Researcher: The surface our binder covers lies on a bacterial MarR family DNA-binding transcriptional regulator: a pair of strands, nearby loops and parts of two helices.

The target sequence is MHTSRGIKTASPSSDQLNDCNCTALRKASRRLSQLYDSALAPTGLKSTQYSILSEISRWTETPPTVRQLADALVMDRSTLGHNLRPLERDQLVSMAGVETDRRRRHVGLTQKGVATFAEAKKLWRTAQNHFEKRFGASQSAELRGILLGIAADGAFAQPMSASASTR

The starting binder, a 64-residue minibinder, is MTIEELLTELLDATGASAAKKKKFFNFFSDQYAKFVVLHGLSNDDAAAKVRKQFEANKPEYFKQ

This is the structural model for those sequences.
């Protein structure tokens, strides 16, 4: 028998919180937001706003609908709607399309949004360079691949099976 | 043909109200600016992209 009695009692205080995958990601996300928000500050954009504008800018075949944009950003649609309001108010984005269903409306960058995003992208690059210099370029690419893999895995949004526990 | 002339032709053919045509004129003018400024397309290539986007979404935008 390989007992760990003396080991398992050691530091129960902090290690359990650091074991939680969700908490660890949230802490890292908040730290990165501090870096990227600081870099973007001259534009008045937060990192979440930059991400929204960046996603809209990537759609070349047709502008995204609000639904498509929410899916691409892995945001629930009500949260995206709240985030779009200040961008629309500040004339950085506009919407066109089906009047009866806002979620089927298409979102585009305005000319002011295009100019603001172009400026922001330069500042965003400085944050990217800073992070990769400190974290490591190869490690950054690996981390990004892992995180995007998690984001793309729809299985995490599925209800967990309860039947597996009856054995 | 300028992007303004192209969009005027496309929108006039829809038969939509003046208000709706103005809204979509602005929306697609902004798409054109995106292609030129952010994607580095030539004016002709950006206009072709906008025409393609317009035609692809025309039934949804201008359904009678």

How does it sit there?

Modeller: Its second helix lies across the strands and against the helices, while its third meets the loops. Every structure and binding effect here is a computational prediction, not a laboratory measurement. Each round mutates the parent, the best binder so far, and is compared with it.

Researcher: Does F27→H enhance binding?

Modeller: No, predicted binding falls sharply, so the parent stays. F27, on the binder's second helix, rests against target P63, M95, A96 and H106 through G108. With histidine, the binder cannot be placed reliably. A smaller, more polar ring probably suits this largely nonpolar patch poorly.

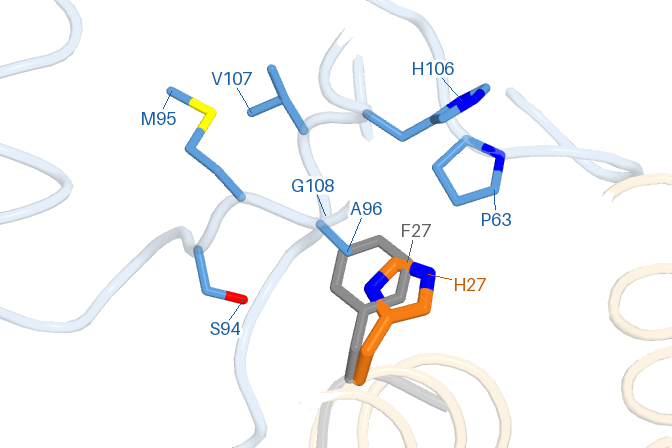
F27→H near target P63, A96 and H106, with the old side chain gray, the new one orange and target residues blue. Here and below, any dashes link polar atoms that lie close in one sampled model; the description keeps to bonds found in a majority of the models.

Researcher: Suppose I say A33→N would impair recognition of the target. True?

Modeller: Not true; predicted recognition improves greatly, and this becomes the parent. Alanine and asparagine both touch target Q111 from the second helix, and binder D30 loses its hydrogen bond to that residue's backbone. An amide may suit a glutamine neighbour, but the contacts don't explain so large a gain.

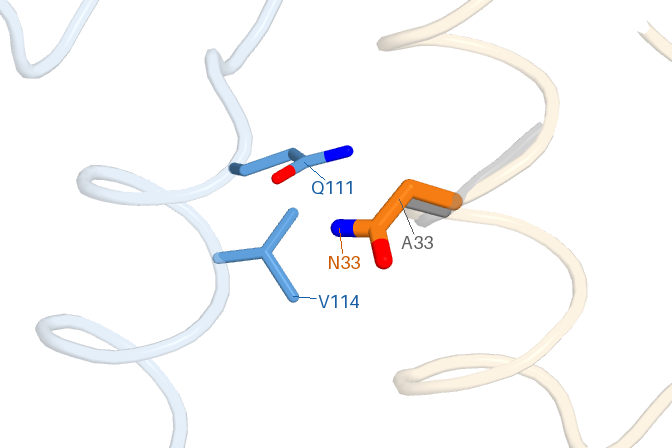
A33→N with target Q111 and V114.

Researcher: True or false: Q53→M/Y61→R makes a weaker binder.

Modeller: True, it is predicted to be weaker and is dropped. Both sit on the third helix. Methionine still meets target T62 and P63, but cannot make glutamine's hydrogen bond to the target T60 backbone. Arginine only grazes target V98 and H106, whereas tyrosine lay against G97 and H106. Binder E60 also loses its salt bridge to target R104. Either mutation could be responsible.

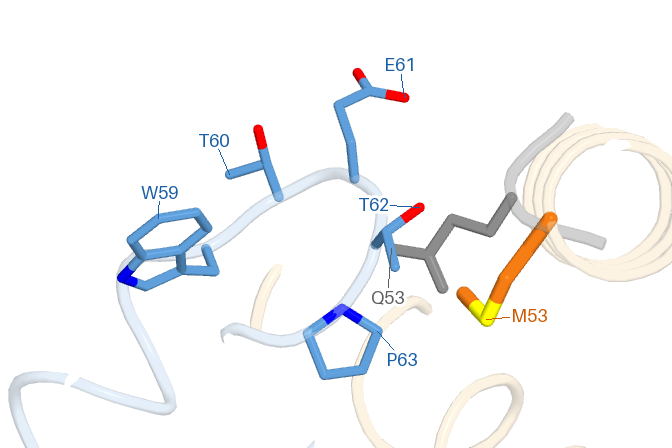
Q53→M beside the target loop from W59 to P63.

Researcher: Does L38→Q/E60→D strengthen binding?

Modeller: No, modelled binding is far weaker, and the parent stands. L38, on the second helix, covers target V114 and F117; E60, on the third, pairs with target R104. The variant has no dependable bound structure. Putting a polar amide against hydrophobic residues is a plausible cause, though aspartate's shorter reach could contribute.

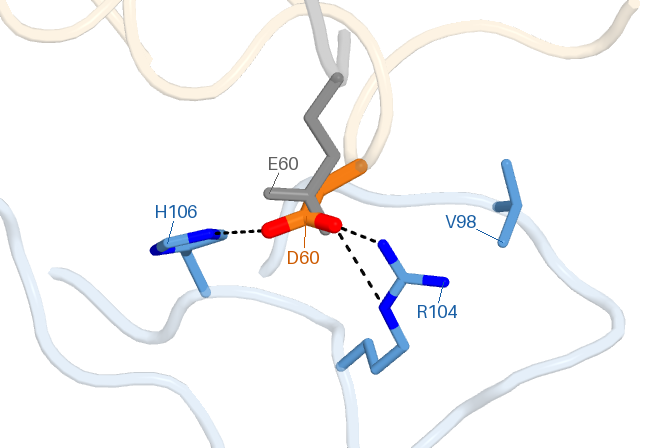
E60→D with target V98, R104 and H106.

Researcher: Would F27→L impair recognition?

Modeller: Yes, predicted recognition suffers, so phenylalanine stays. Leucine keeps target P63, A96 and H106 but misses M95, V107 and G108, and a new hydrogen bond from binder D30 to target S94 doesn't compensate. Being hydrophobic seems insufficient here; the broad, flat ring covers more of the strands.

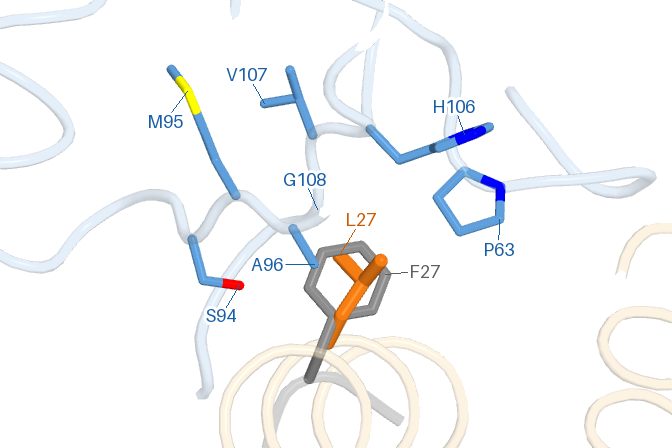
F27→L against target P63, S94 to A96 and H106 to G108.

Researcher: True or false: N33→V/Y61→I weakens the binder.

Modeller: True, by the prediction, and neither is kept. Valine still touches target Q111, but isoleucine finds no lasting partner where tyrosine reached target G97 and H106. Losing the long aromatic side chain may matter, as may giving up the asparagine that helped earlier.

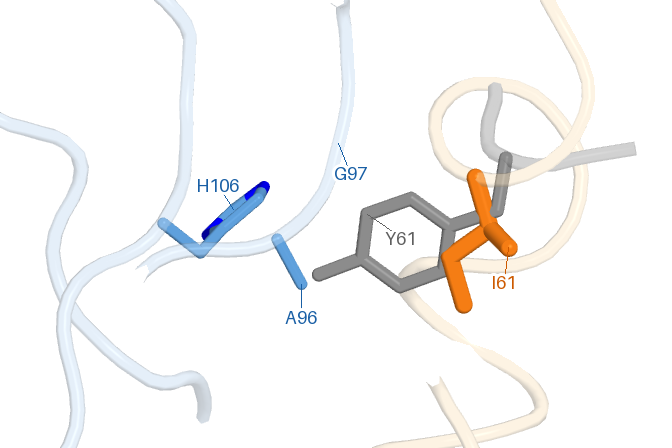
Y61→I with target A96, G97 and H106.

Researcher: Does F35→L improve binding?

Modeller: Yes, computed binding improves, giving a new parent. Leucine, on the second helix, meets target T60 as phenylalanine did. Around it, binder H39 gains contact with T60, and binder K34 and Q53 add hydrogen bonds to the backbone of target I56 and E61, respectively. The smaller side chain may let its neighbours settle closer.

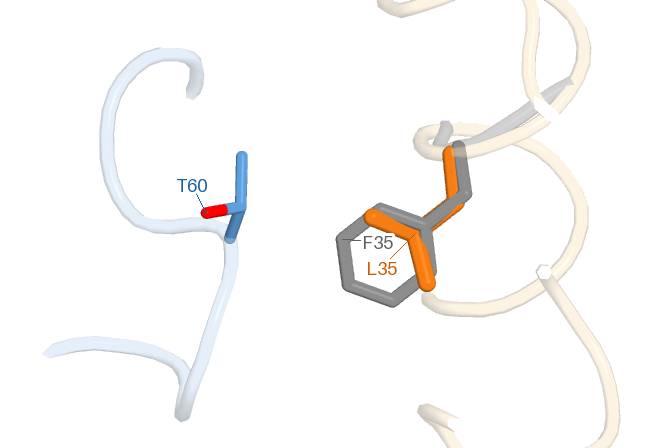
F35→L beside target T60.

Researcher: I put it to you that K23→E/K34→M would impair recognition.

Modeller: It wouldn't; recognition is predicted to improve, and both second-helix mutations carry forward. K23 sat near the like charge of target R105. Glutamate touches target A96 and hydrogen-bonds to the G97 backbone, though it faces a like charge too, target E99. Methionine gives up lysine's hydrogen bonds to the backbone of target I56 and W59, keeps S57 and V114, and adds L109. An uncharged chain plausibly suits that leucine and valine, but this round cannot divide the credit.

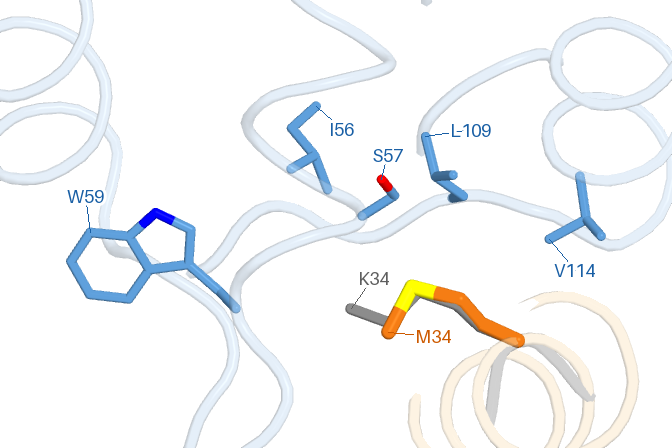
K34→M among target I56, S57, W59, L109 and V114.

Researcher: True or false: F27→Y/K49→A gives a weaker binder.

Modeller: True, much weaker in the model, so the parent is unchanged. Tyrosine keeps target P63, A96 and H106 but loses S94, M95, V107 and G108. On the third helix, alanine forfeits lysine's contact with target T60 and salt bridge to target E61. Either loss could be costly.

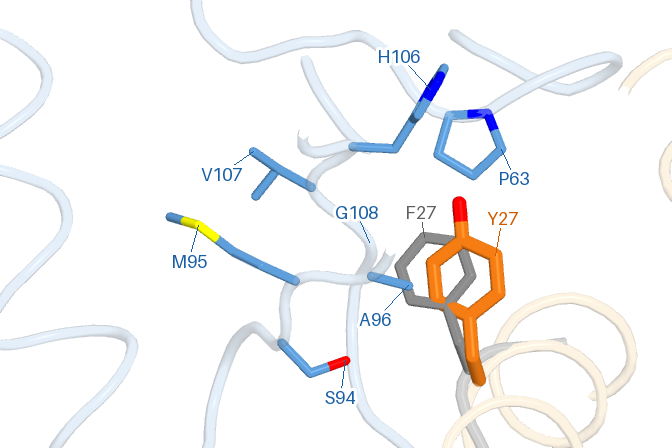
F27→Y with target P63, S94 to A96 and H106 to G108.

Researcher: Does K52→E enhance binding?

Modeller: No, predicted binding is essentially unaltered, and it isn't adopted. In this parent, the third-helix lysine only brushes target E61. Glutamate puts a like charge nearby without evident cost, perhaps because the position is peripheral.

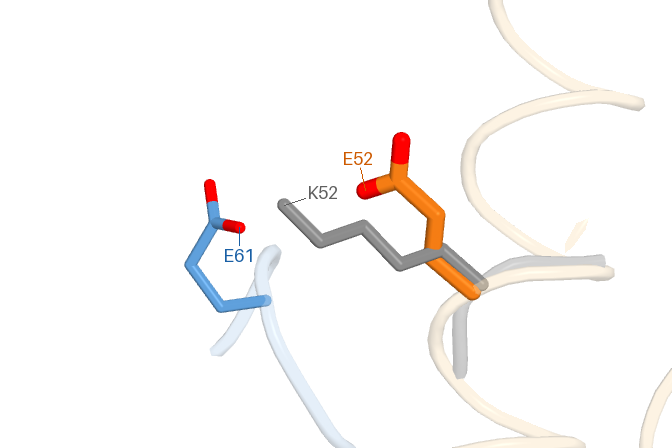
K52→E near target E61.

Researcher: Would E60→D by itself impair recognition?

Modeller: No, modelled recognition holds steady, and we keep the parent. The shorter aspartate trades the salt bridge to target R104 for glancing contact with it and V98. That points to L38→Q as the likelier problem in the earlier pair, although the parent has changed since.

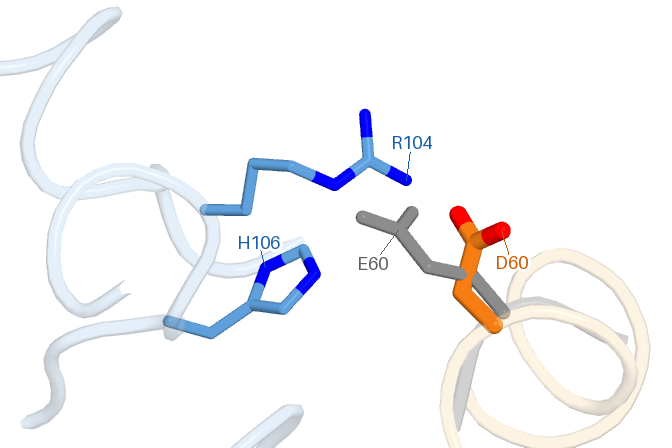
E60→D with target R104 and H106.

Researcher: True or false: E60→Q makes the binder weaker.

Modeller: False; its predicted binding barely shifts, and glutamate stays. Neutral glutamine cannot form the salt bridge and only skims target V98 and H106. So even the charge seems dispensable, possibly because water competes for an exposed ion pair.

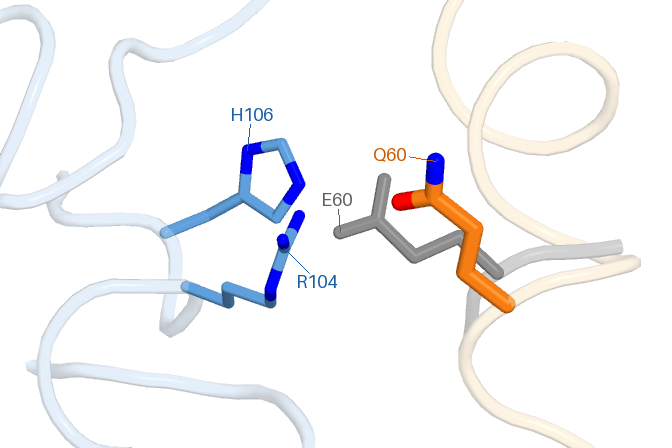
E60→Q with target R104 and H106.

Researcher: Does D30→E/Q53→L help binding?

Modeller: No, it lowers predicted binding and is set aside. Glutamate, on the second helix, keeps target T110 and adds a hydrogen bond to S94. Leucine, like methionine before, loses the hydrogen bond to the target T60 backbone and the contact with target E61. Binder F27 also slips off target M95, V107 and G108. Glutamine's polar tip may be important, but neither of its replacements comes alone.

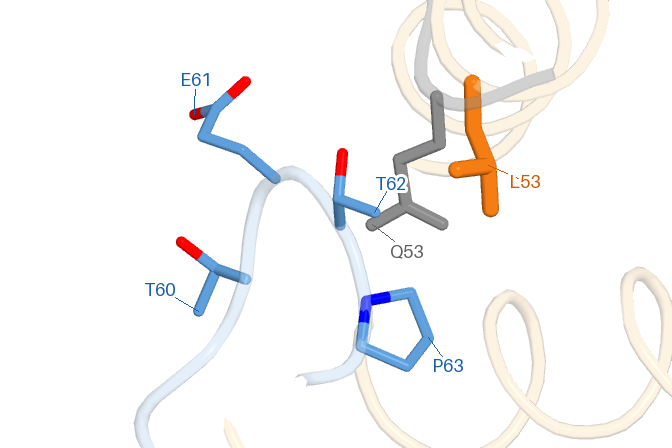
Q53→L beside target T60, E61, T62 and P63.

Researcher: Say I claim D30→Q/L38→R would impair recognition. True?

Modeller: True, predicted recognition declines, and the parent remains. Glutamine keeps target T110 and hydrogen-bonds to S94. Arginine holds on to target F117, but loses V114 and brings a positive charge near target K121. That looks unfavourable for a hydrophobic site, though the two mutations' effects aren't separated.

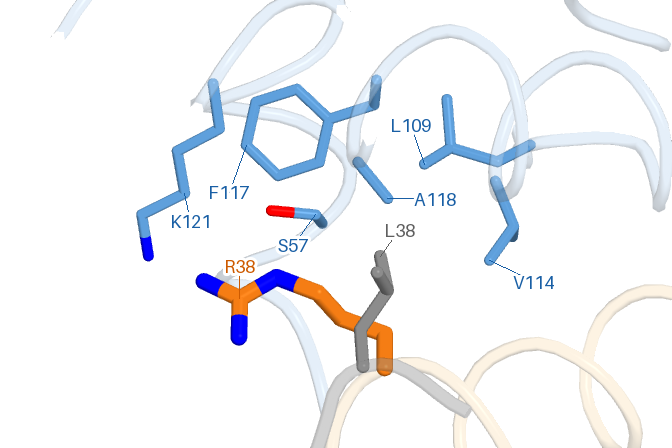
L38→R with target V114, F117, A118 and K121.

Researcher: True or false: G15→N weakens binding.

Modeller: False; computed binding hardly moves, and it isn't carried forward. Neither residue in this binder loop makes sustained contact with the target. Binder K20 gains a hydrogen bond to the target G97 backbone, with no apparent benefit.

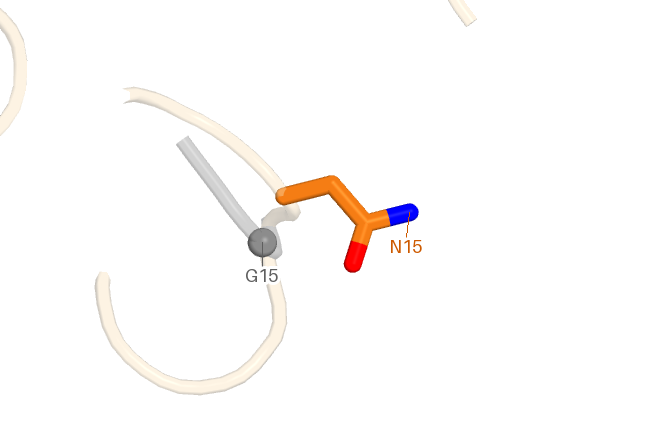
G15→N, with no target residue close enough to be drawn.

Researcher: Does F27→Y alone enhance binding?

Modeller: No, predicted binding drops steeply, so we retain phenylalanine. Tyrosine again loses target S94, M95, V107 and G108, this time with binder K49 still present. One added hydroxyl is enough, presumably because the patch lacks room or a partner for it.

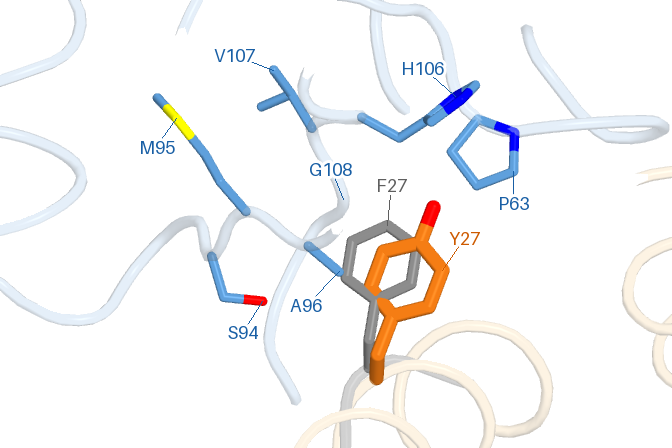
F27→Y against target P63, S94 to A96 and H106 to G108.

Researcher: Would E23→A/E60→D impair recognition?

Modeller: No, recognition is expected to stay level, and the parent holds. Alanine loses the contacts with target A96 and G97 but escapes the like charge of E99, while aspartate does bridge to target R104 here. E23's contacts therefore seem optional. The earlier gain may have come from methionine or from removing K23.

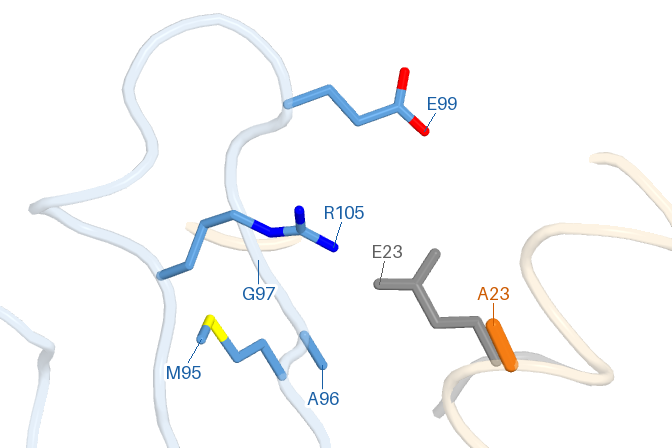
E23→A near target A96, G97, E99 and R105.

Researcher: True or false: D30→N makes a weaker binder.

Modeller: False; predicted binding is about the same, and aspartate stays. The similarly sized asparagine rests against target T110 just as aspartate does, suggesting this contact needs no charge.

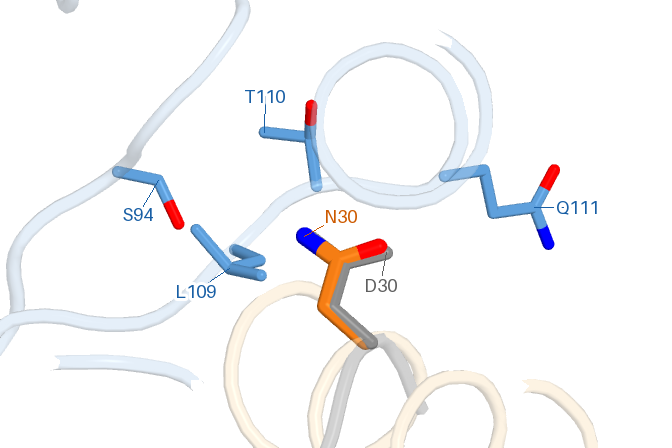
D30→N with target S94, L109, T110 and Q111.

Researcher: Which design comes out best overall?

Modeller: The one carrying K23→E/A33→N/K34→M/F35→L. It is predicted to bind far better than the start, with a confidently modelled interface.

Its sequence is MTIEELLTELLDATGASAAKKKEFFNFFSDQYNMLVVLHGLSNDDAAAKVRKQFEANKPEYFKQ

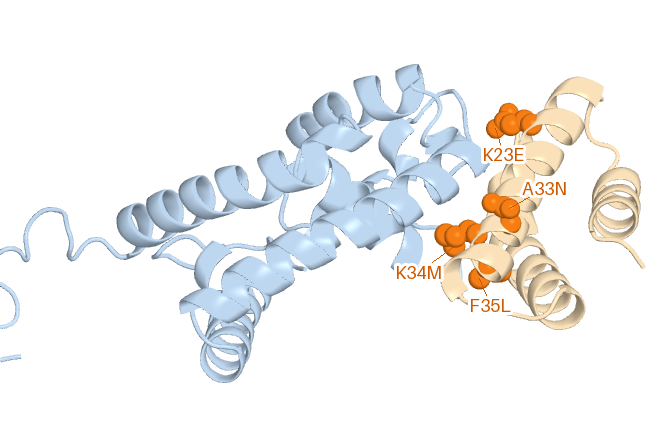
The final complex, with the target pale blue, the binder pale orange and side chains that differ from the start as orange spheres.

Researcher: So what does this target want from a binder?

Modeller: The predictions favor phenylalanine at binder position 27, spread over the target's strands and P63; histidine, tyrosine and leucine all fare worse. They also favor asparagine at 33 beside target Q111, and leucine over phenylalanine at 35 against target T60.

Evidence from paired mutations is less certain. It supports hydrophobic M34 and L38 on the target's L109, V114 and F117 surface, Q53 hydrogen-bonding to the target T60 backbone, and aromatic Y61 against target H106. Binder positions 15, 23, 30, 52 and 60 tolerate at least some change, and the salt bridge to target R104 appears optional.

The predictions chiefly argue against altering F27, putting polar or charged side chains at 38, and replacing Q53 with a nonpolar residue.